The binder covers a surface of a GPW/gp25 family protein from Cyanophyceae that consists of the N-terminal helix, the neighbouring edge of the C-terminal strand and several nearby loops. In the starting model, the binder's first strand pairs with that edge, its next two strands face the helix, and its second helix reaches the far side of the paired strands. All structures and binding effects described here come from computation, not from experiment.

Target sequence: MTGRKNLVQAVLNRLHTRQGELAELGHPDYGSRLHELMGELNSDRTRRLAELYLRQCLAQESRIAEVVEVSFEPPQRDLGLQTTLAAQVILRPVDELATIVLNVTLAL

Starting binder sequence: DKTSILVFVLLAKRKGRPFAVSLIYNPDDGEVEFYYDGKPFRGSAEAREEALELIREALEIEENEDGEDSEANREAVIHRFRDFMFEILEELEQ

Modelled complex:
């Protein structure tokens, strides 16, 4: 397994941890604010905040040299009972040419 | 590109508790791995085969980026991944 796998796990841990959850352990900034968007509509504002929160979360990970791109799928027509937000994030690790393509679905 | 690790993650909330289900495809070994809240789980053979099929479709769409239907195809694959990830999450919620 490559060092990229270890980085993927670190990224996923940061994304799934609510920022502030580890404050009692001395890590108040660890995690993401994406959970604050749950319950919101998939609006332009929500997507703008999601990008900000994604970039803020990933900036904490020193093994990421660059967040190359954050893009969003258009809001889908409501064919189901759930509203979701779908983002694609392209990450370039330090000292590597190959990227990590991260597809995040947030259940709003 | 074709050497990139593909990661799909669903961040959801059930009964007021946030959960994450993720799928990691590593092109170096062609393996798919499932994780629930950072812990690996094996998944059924059927779930693993479906994940690989969805990944193959996603890679084929990437290869045809300038195709007339590329945007619609990408959206369809993303919807299938979302449905698949919710099914996995629901099965794990016990």
């Amino acid at each position: 397994m490559t060092g990229r796998k270890n980085l993927v796990q670190a990224v996923l841990n940061r994304l799934h941890t609510r920022q502030g959850e580890l404050a009692e352990l001395g890590h108040p900034d660890y995690g993401s604010r994406l959970h604050e968007l749950m319950g919101e509509l998939n609006s332009d504002r929500t997507r703008r905040l999601a990008e900000l929160y994604l970039r803020q979360c990933l900036a904490q990970e020193s093994r990421i040299a660059e967040v190359v791109e954050v893009s969003f799928e258009p809001p889908q027509r409501d064919l189901g009972l759930q509203t979701t937000l779908a983002a694609q994030v392209i990450l370039r690790p330090v000292d590597e040419l190959a990227t990590i393509v991260l597809n995040v679905t947030l259940a709003l | 590109d074709k050497t990139s690790i593909l990661v799909f993650v669903l961040l959801a909330k059930r009964k007021g508790r946030p959960f994450a289900v993720s799928l990691i495809y590593n092109p170096d070994d062609g393996e798919v791995e499932f994780y629930y809240d950072g812990k690996p789980f094996r998944g059924s053979a059927e779930a693993r085969e479906e994940a690989l099929e969805l990944i193959r479709e996603a890679l084929e769409i990437e290869e045809n980026e300038d195709g007339e239907d590329s945007e619609a195809n990408r959206e369809a694959v993303i919807h299938r991944f979302r449905d698949f990830m919710f099914e996995i999450l629901e099965e794990l919620e016990q």

Replacements are always in the binder. Each mutant is built on and compared with the reference, the best design up to that point, which is initially the starting binder.

The mutant p.Ala20Lys + p.Glu33Ser + p.Phe86Leu alters an alanine resting on target His16, a glutamate salt-bridged to target Lys5, and a phenylalanine against target Gln82 and Thr84. Predicted binding is much weaker. Lys20 still meets His16, but Ser33 and Leu86 have no stable partners. Lost contacts or crowding by the long lysine could each contribute.

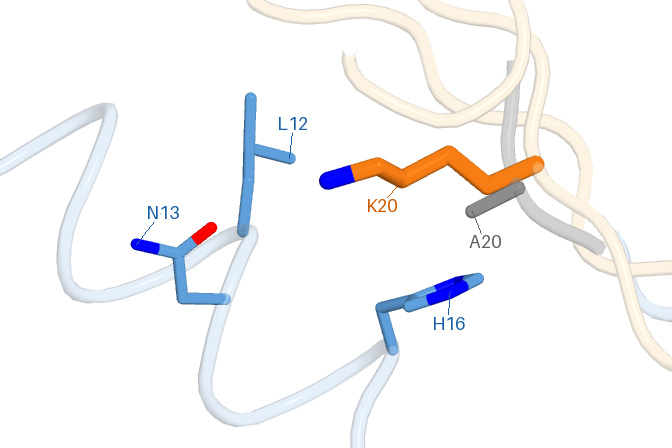
The p.Ala20Lys site with target Leu12, Asn13 and His16; in close-ups the old side chain is gray, the new one orange and target residues blue. Here and below, any dashes link polar atoms that lie close in one sampled model; only those that persist from model to model count as bonds in the text.

In p.Ser4Ala + p.Arg74Ser + p.His79Arg, the original residues hydrogen-bond to target Thr99, lie against target Glu73 and hydrogen-bond to target Gln76, respectively. The combination is predicted to weaken binding. Ala4 touches Thr99 without the hydrogen bond, Ser74 loses contact, and Arg79 only grazes Glu73 and Gln76. A looser hold by the binder's second helix may be responsible.

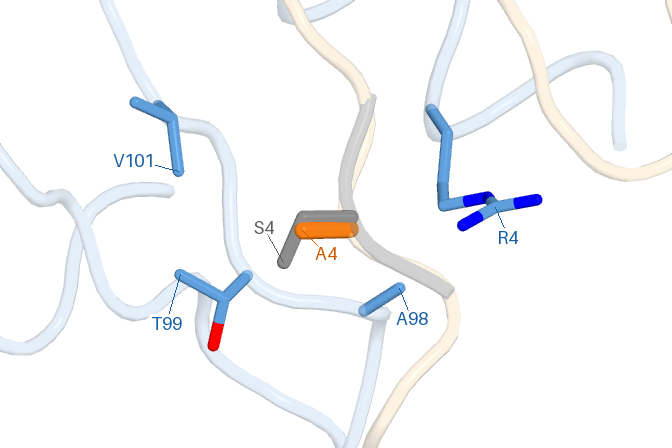
The p.Ser4Ala site with target Arg4, Ala98, Thr99 and Val101.

The mutant p.Ser4Ala + p.Ile5Ala + p.Asp37Asn changes that serine again, along with an isoleucine against target Arg4 and Val8 and an aspartate hydrogen-bonded to target His16. Predicted binding is essentially unchanged. Ala4 now forms a backbone pairing with target Thr99, Ala5 meets target Ile100 and stays paired with Val101, and Asn37 scarcely reaches His16. Backbone bonding may compensate for the shorter side chains at this end of the strand.

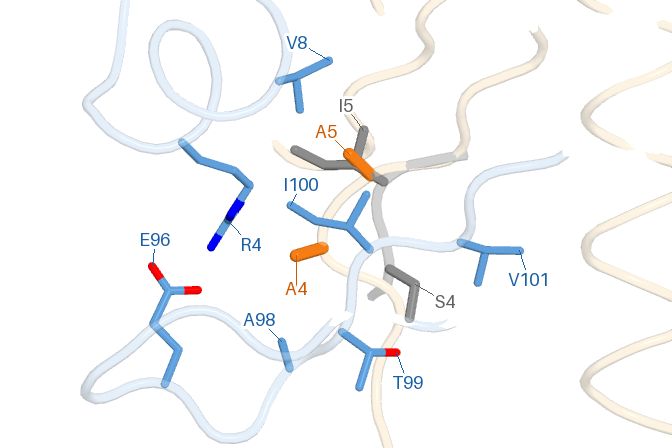
The p.Ser4Ala and p.Ile5Ala sites with target Arg4, Val8, Thr99, Ile100 and Val101.

Three hydrophobic residues change in p.Val9Ser + p.Leu10Asn + p.Ile24Met. Val9 contacts target Leu12 and Val104, Leu10 contacts target Thr105, and Ile24 contacts target Val8 and Leu12. Predicted binding is far weaker, and the binder cannot be placed reliably on the target. No new contacts can be assigned, but putting polar side chains in the middle of the pairing strand plausibly undermines both its structure and its hydrophobic fit.

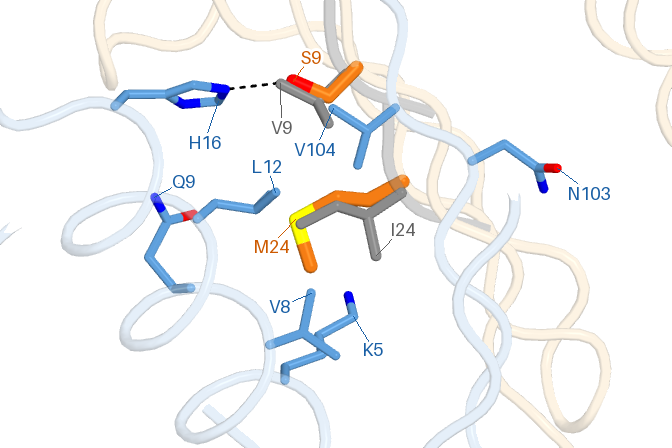
The p.Val9Ser and p.Ile24Met sites with target Val8, Leu12 and Val104.

In p.Ile5Met + p.Arg14Leu + p.Arg82Leu, Ile5 starts against target Arg4 and Val8, Arg14 has no lasting target contact, and Arg82 hydrogen-bonds to target Gln76 and Thr84. These replacements are predicted to weaken binding. Met5 keeps the old contacts and adds target Lys5, while Leu14 remains unengaged. Leu82 rests on target Thr84 and Thr105 but cannot make side-chain hydrogen bonds, which is a likely cost on this polar patch.

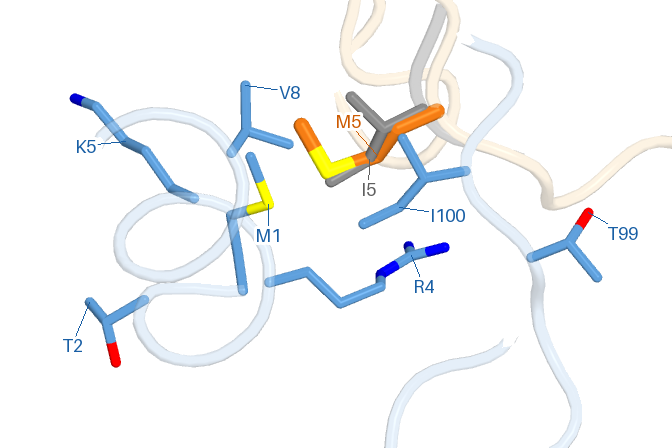
The p.Ile5Met site with target Arg4, Lys5 and Val8.

The pair p.Arg14Thr + p.Tyr35Asn replaces the same unengaged arginine and a tyrosine that lies along target Gln9 and hydrogen-bonds to it. There is no appreciable change in predicted binding. Asn35 preserves the hydrogen bond and touches target Leu12, and Thr14 finds no partner. The aromatic ring appears dispensable.

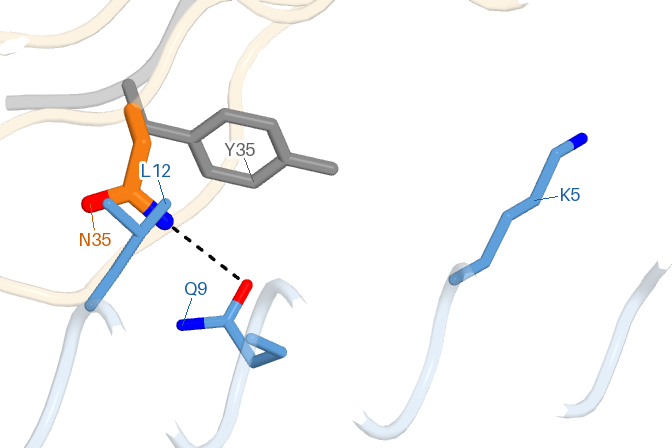
The p.Tyr35Asn site with target Lys5, Gln9 and Leu12.

The mutant p.Tyr35Met + p.Asp37Ser + p.Gly67Asp removes the groups that hydrogen-bond to target Gln9 and His16, and changes a loop glycine with no target contact. It is predicted to strengthen binding and becomes the reference. Met35 lies against Gln9, Ser37 only brushes His16, and Asp67 has no partner. Elsewhere, binder Asp28 gains contact with target Met1, and binder Glu75 comes near the like-charged target Glu73. Flexible methionine may fit the helix surface well, but the contacts do not clearly explain the gain.

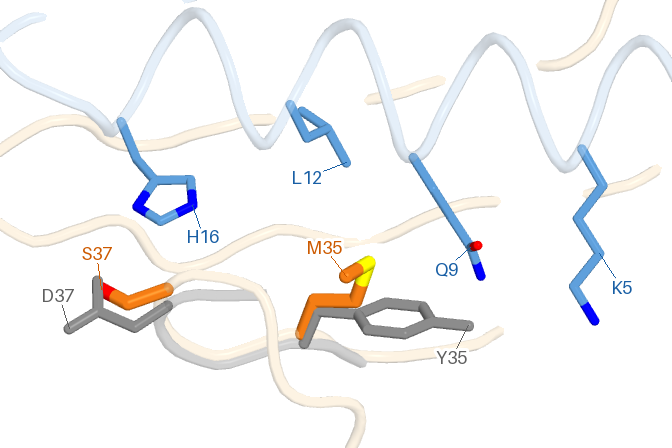
The p.Tyr35Met and p.Asp37Ser sites with target Gln9, Leu12 and His16.

In p.Leu10Met + p.Pro18Leu + p.Ser22Met, the outgoing residues touch target Thr105, His35 and Leu12, respectively. Predicted binding is much weaker. Both methionines retain their partners, and Leu18 shifts to target His16 and Met38. However, binder Ile5 loses target Val8, and binder Val7 and Ile24 lose target Leu12. The bulkier residue at position 22 may wedge the sheet away from the helix.

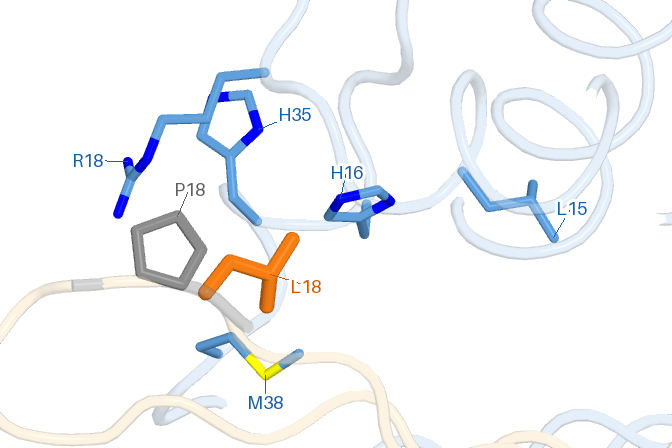
The p.Pro18Leu site with target His16, His35 and Met38.

The mutant p.Ile5Leu + p.Val7Tyr + p.Pro18Ala alters Ile5 beside target Arg4 and Val8, Val7 among target Val8, Leu12 and Leu102, and Pro18 by target His35. The set is predicted to weaken binding greatly. Ala18 keeps its contact, but the binder shifts, and positions 5 and 7 lose their backbone bonds to target Thr99 and Val101. Tyr7 no longer meets Leu12, suggesting that its ring is too large for the space between the target's helix and strand.

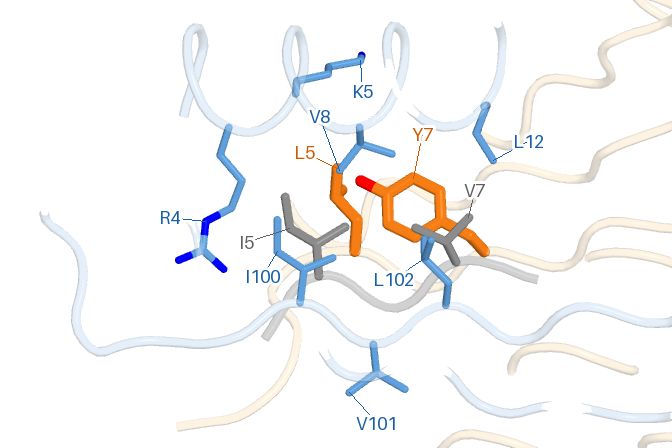
The p.Ile5Leu and p.Val7Tyr sites with target Arg4, Val8, Leu12, Val101 and Leu102.

Two acidic residues are replaced in p.Asp28Ile + p.Glu75Ser, one touching target Met1 and the other close to target Glu73. Predicted binding stays about the same. Ile28 still meets Met1, and Ser75 turns a like-charge approach into a hydrogen bond with Glu73. Any benefit may be offset by binder Phe86 losing contact with target Ala107.

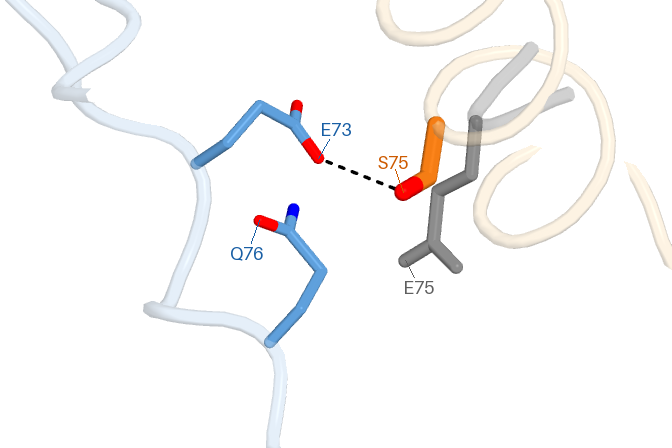
The p.Glu75Ser site with target Glu73 and Gln76.

In p.Ser37Asn + p.Ile78Met, the serine is at the fringe of target His16 and the isoleucine rests on target Glu73. Predicted binding is stronger, and both replacements enter the reference. Asn37 remains marginal, and Met78 keeps the Glu73 contact. Around that glutamate, binder Arg82 forms a salt bridge and binder Glu75 is no longer close. Better charge pairing is a plausible explanation, although neither replacement is tested alone.

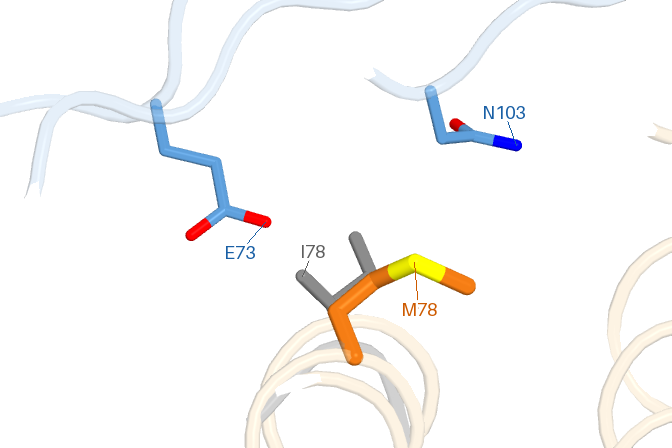
The p.Ile78Met site with target Glu73 and Asn103.

The mutant p.Lys13Arg + p.Pro18Leu + p.Asp83Lys changes a lysine touching target Met38 near the positively charged target Arg18, a proline grazing target Arg18 and His35, and an aspartate without a partner. Predicted binding is little affected. Arg13 hydrogen-bonds to the Met38 backbone, Leu18 meets target His16 and Met38, and Lys83 stays unengaged. Leucine thus seems tolerable at position 18, which directs suspicion toward the two methionines that accompanied it earlier.

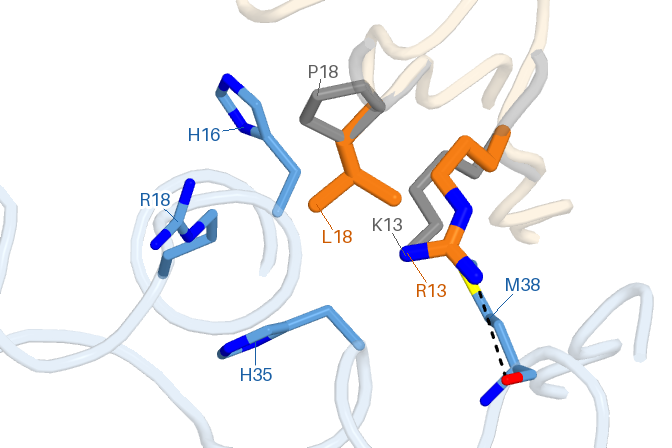
The p.Lys13Arg and p.Pro18Leu sites with target His16, Arg18, His35 and Met38.

In p.Leu11Ile + p.Lys13Arg + p.Phe19Val, Leu11 contacts target His16 and Leu106, Lys13 lies by target Arg18 and Met38, and Phe19 has no stable target contact. The combination is predicted to strengthen binding and is carried forward as the reference. Ile11 trades His16 for target Leu15, retaining Leu106 and its backbone bonds to target Thr105 and Ala107. Arg13 keeps Met38 without the close like-charge approach, and Val19 has no partner. Isoleucine and valine branch at the beta carbon and favor strands, so a steadier sheet may contribute alongside the hydrophobic contact.

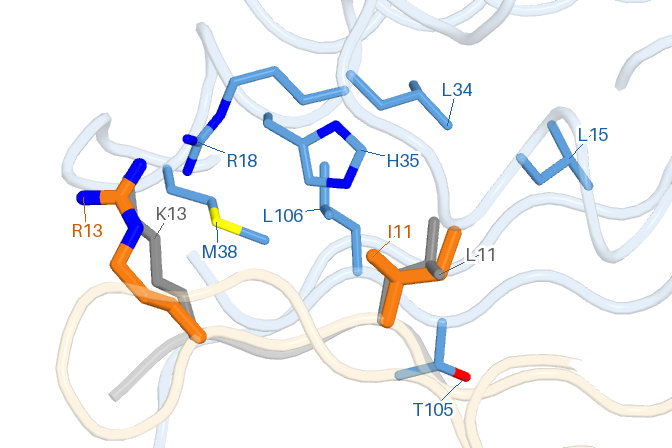
The p.Leu11Ile and p.Lys13Arg sites with target Leu15, Arg18, Met38 and Leu106.

The mutant p.Lys2Asn + p.Ser22Ala + p.Gly38Ala replaces an unengaged lysine, a serine against target Leu12, and a glycine skimming target Asn13 and His16. Predicted binding is comparable to that of the reference. Asn2 makes no contact and Ala22 keeps Leu12, while Ala38 meets target Gln9, Leu12 and Asn13 and bonds to Gln9 through its backbone. These gains may be cancelled as binder Ile5 loses target Val8 and binder Val7 and Ile24 lose Leu12.

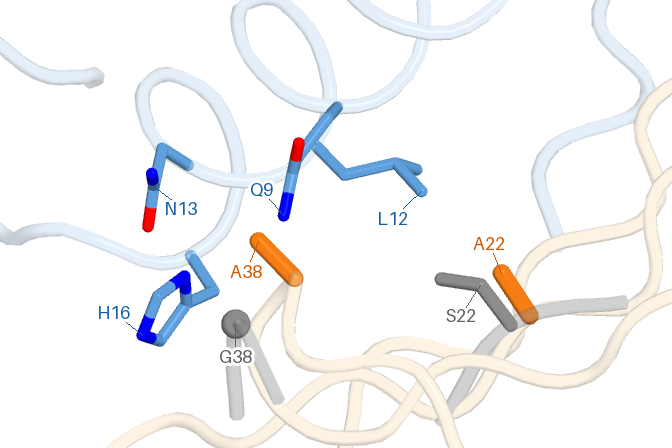
The p.Ser22Ala and p.Gly38Ala sites with target Gln9, Leu12, Asn13 and His16.

In p.Thr3Ile + p.Gly38Ala, the same glycine changes together with a threonine whose backbone hydrogen-bonds to target Arg4. Here predicted binding is weaker. Ala38 again bonds to target Gln9 and touches Leu12 and Asn13, but Ile3 makes no lasting contact and binder Ile5 loses target Val8. The binder's N-terminal end may be loosened, although the differing companions of Ala38 prevent a firm assignment.

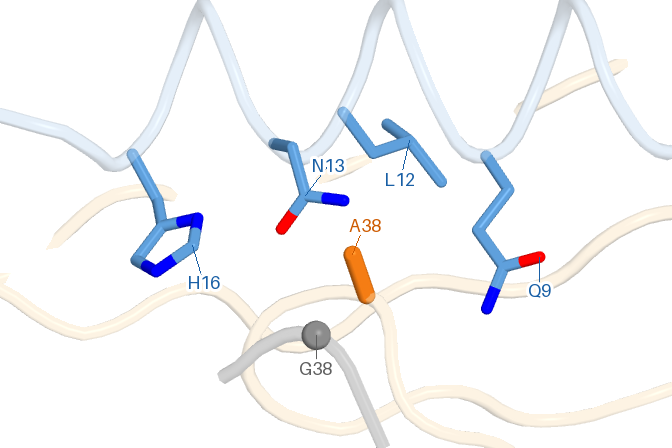
The p.Gly38Ala site with target Gln9, Leu12, Asn13 and His16.

The replacements p.Ile5Tyr + p.Leu10Asn + p.Ile11Ala all fall in the pairing strand, where Ile5 meets target Arg4 and Val8, Leu10 meets target Thr105, and Ile11 meets target Leu15 and Leu106. They are predicted to weaken binding substantially. Tyr5 adds contacts with target Lys5 and Ile100 but loses its backbone bond to Thr99. Asn10 hardly reaches Thr105, and Ala11 retains only backbone bonds. Strand pairing probably cannot make up for the missing hydrophobic side chains.

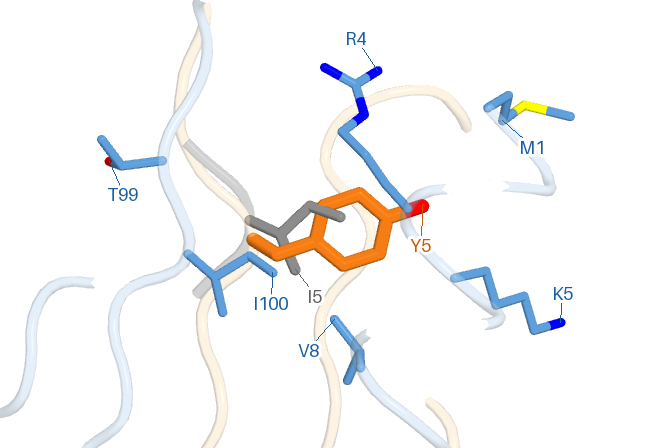
The p.Ile5Tyr site with target Arg4, Lys5, Val8, Thr99 and Ile100.

In p.Ile5Val + p.Val7Tyr + p.Leu10Phe, Ile5 starts beside target Arg4 and Val8, Val7 among target Val8, Leu12 and Leu102, and Leu10 on target Thr105. Predicted binding is far weaker. Phe10 extends to target Ala107, but Tyr7 again loses Leu12, Val5 loses its backbone pairing, and binder Thr3 and Ser4 lose their hydrogen bonds. Both mutants containing Tyr7 fray at this end, consistent with the ring prying it loose, though both also change position 5.

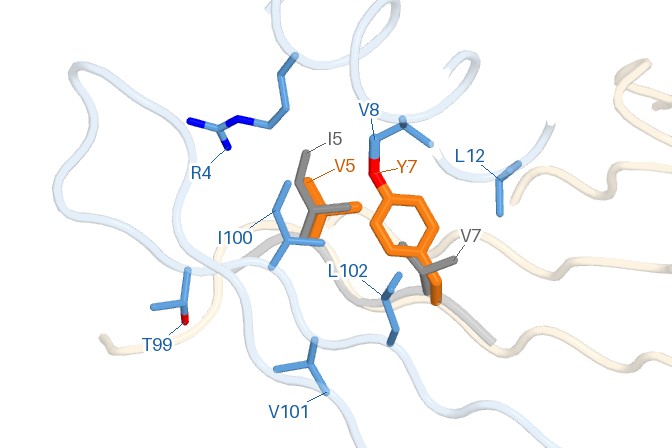
The p.Ile5Val and p.Val7Tyr sites with target Arg4, Val8, Leu12, Val101 and Leu102.

The mutant p.Val7Ile + p.Ile11Val + p.Glu33Met changes the valine contacting target Val8, Leu12 and Leu102, the isoleucine contacting target Leu15 and Leu106, and the glutamate paired with target Lys5. Predicted binding holds roughly level. Ile7 keeps its partners and adds target Ile100, Val11 exchanges Leu15 for target His35, and Met33 has no partner. The strand apparently accepts either beta-branched hydrophobic residue, and the Lys5 salt bridge seems nonessential.

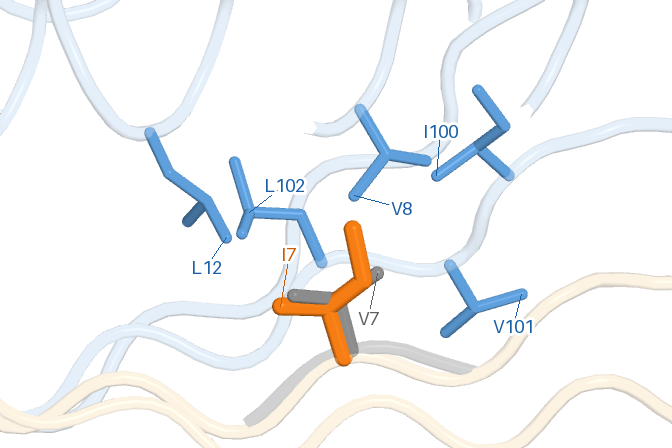
The p.Val7Ile site with target Val8, Leu12, Ile100 and Leu102.

The pair p.Ile5Ala + p.Glu33Asp shortens the side chain against target Arg4 and Val8 and the one salt-bridged to target Lys5. Predicted binding is essentially unaltered. Ala5 gives up Val8 but keeps Arg4 and its backbone bonds to target Thr99 and Val101, while Asp33 preserves the salt bridge. As with the earlier alanine, backbone pairing seems to matter more than bulk at position 5.

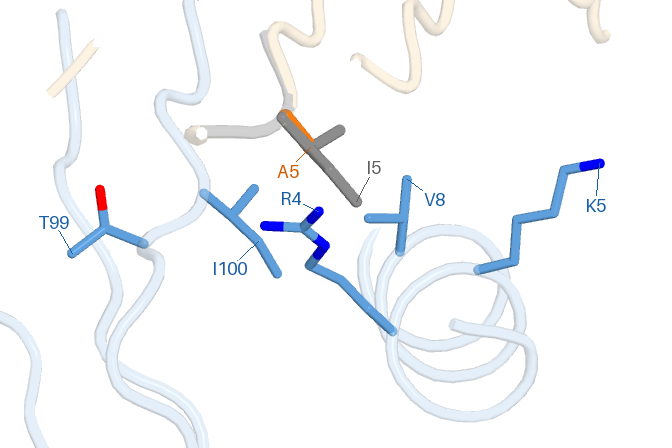
The p.Ile5Ala site with target Arg4, Lys5, Val8, Thr99 and Ile100.

The best design overall is the reference established by p.Leu11Ile + p.Lys13Arg + p.Phe19Val. Relative to the start, it carries p.Leu11Ile + p.Lys13Arg + p.Phe19Val + p.Tyr35Met + p.Asp37Asn + p.Gly67Asp + p.Ile78Met. Its predicted binding is much stronger than that of the starting binder, and its interface is modelled with confidence. In this model Met78 lies against target Asn103, and Arg82 pairs with target Glu73 and touches Thr105.

Final binder sequence: DKTSILVFVLIARRKGRPVAVSLIYNPDDGEVEFMYNGKPFRGSAEAREEALELIREALEIEENEDDEDSEANREAVMHRFRDFMFEILEELEQ

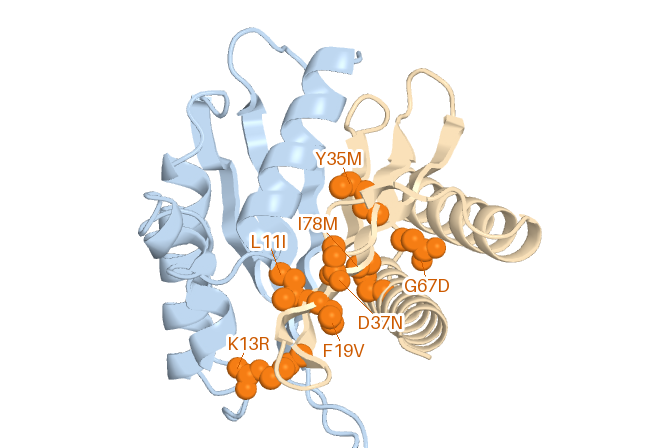
The whole final complex, with the target in pale blue, the binder in pale orange and side chains that differ from the start as orange spheres.

The predictions favor a binder whose positions 5, 7, 9 and 11 maintain backbone pairing along target Thr99 to Ala107. Positions 7, 9 and 11 suit beta-branched hydrophobic side chains, facing target Val8, Leu12, Leu15, Leu102, Val104 and Leu106. Position 5 accepts isoleucine or alanine. Leucine is the safest choice at position 10, since every mutant changing it has much weaker predicted binding, though always with other replacements present. Against the target helix, the models favor small residues at positions 20 and 22, isoleucine at 24 and methionine at 35.

On the binder's second helix, the favored arrangement is methionine at 78, arginine at 82 to pair with target Glu73, and the original Phe86 against target Gln82 and Thr84. Hydrogen bonds from positions 35 and 37 and the salt bridge from position 33 appear optional. The predictions argue against tyrosine at position 7, long side chains at 20 and 22, polar residues at 9 and 10, and alanine at 11, with the caveat that each is seen only in combination.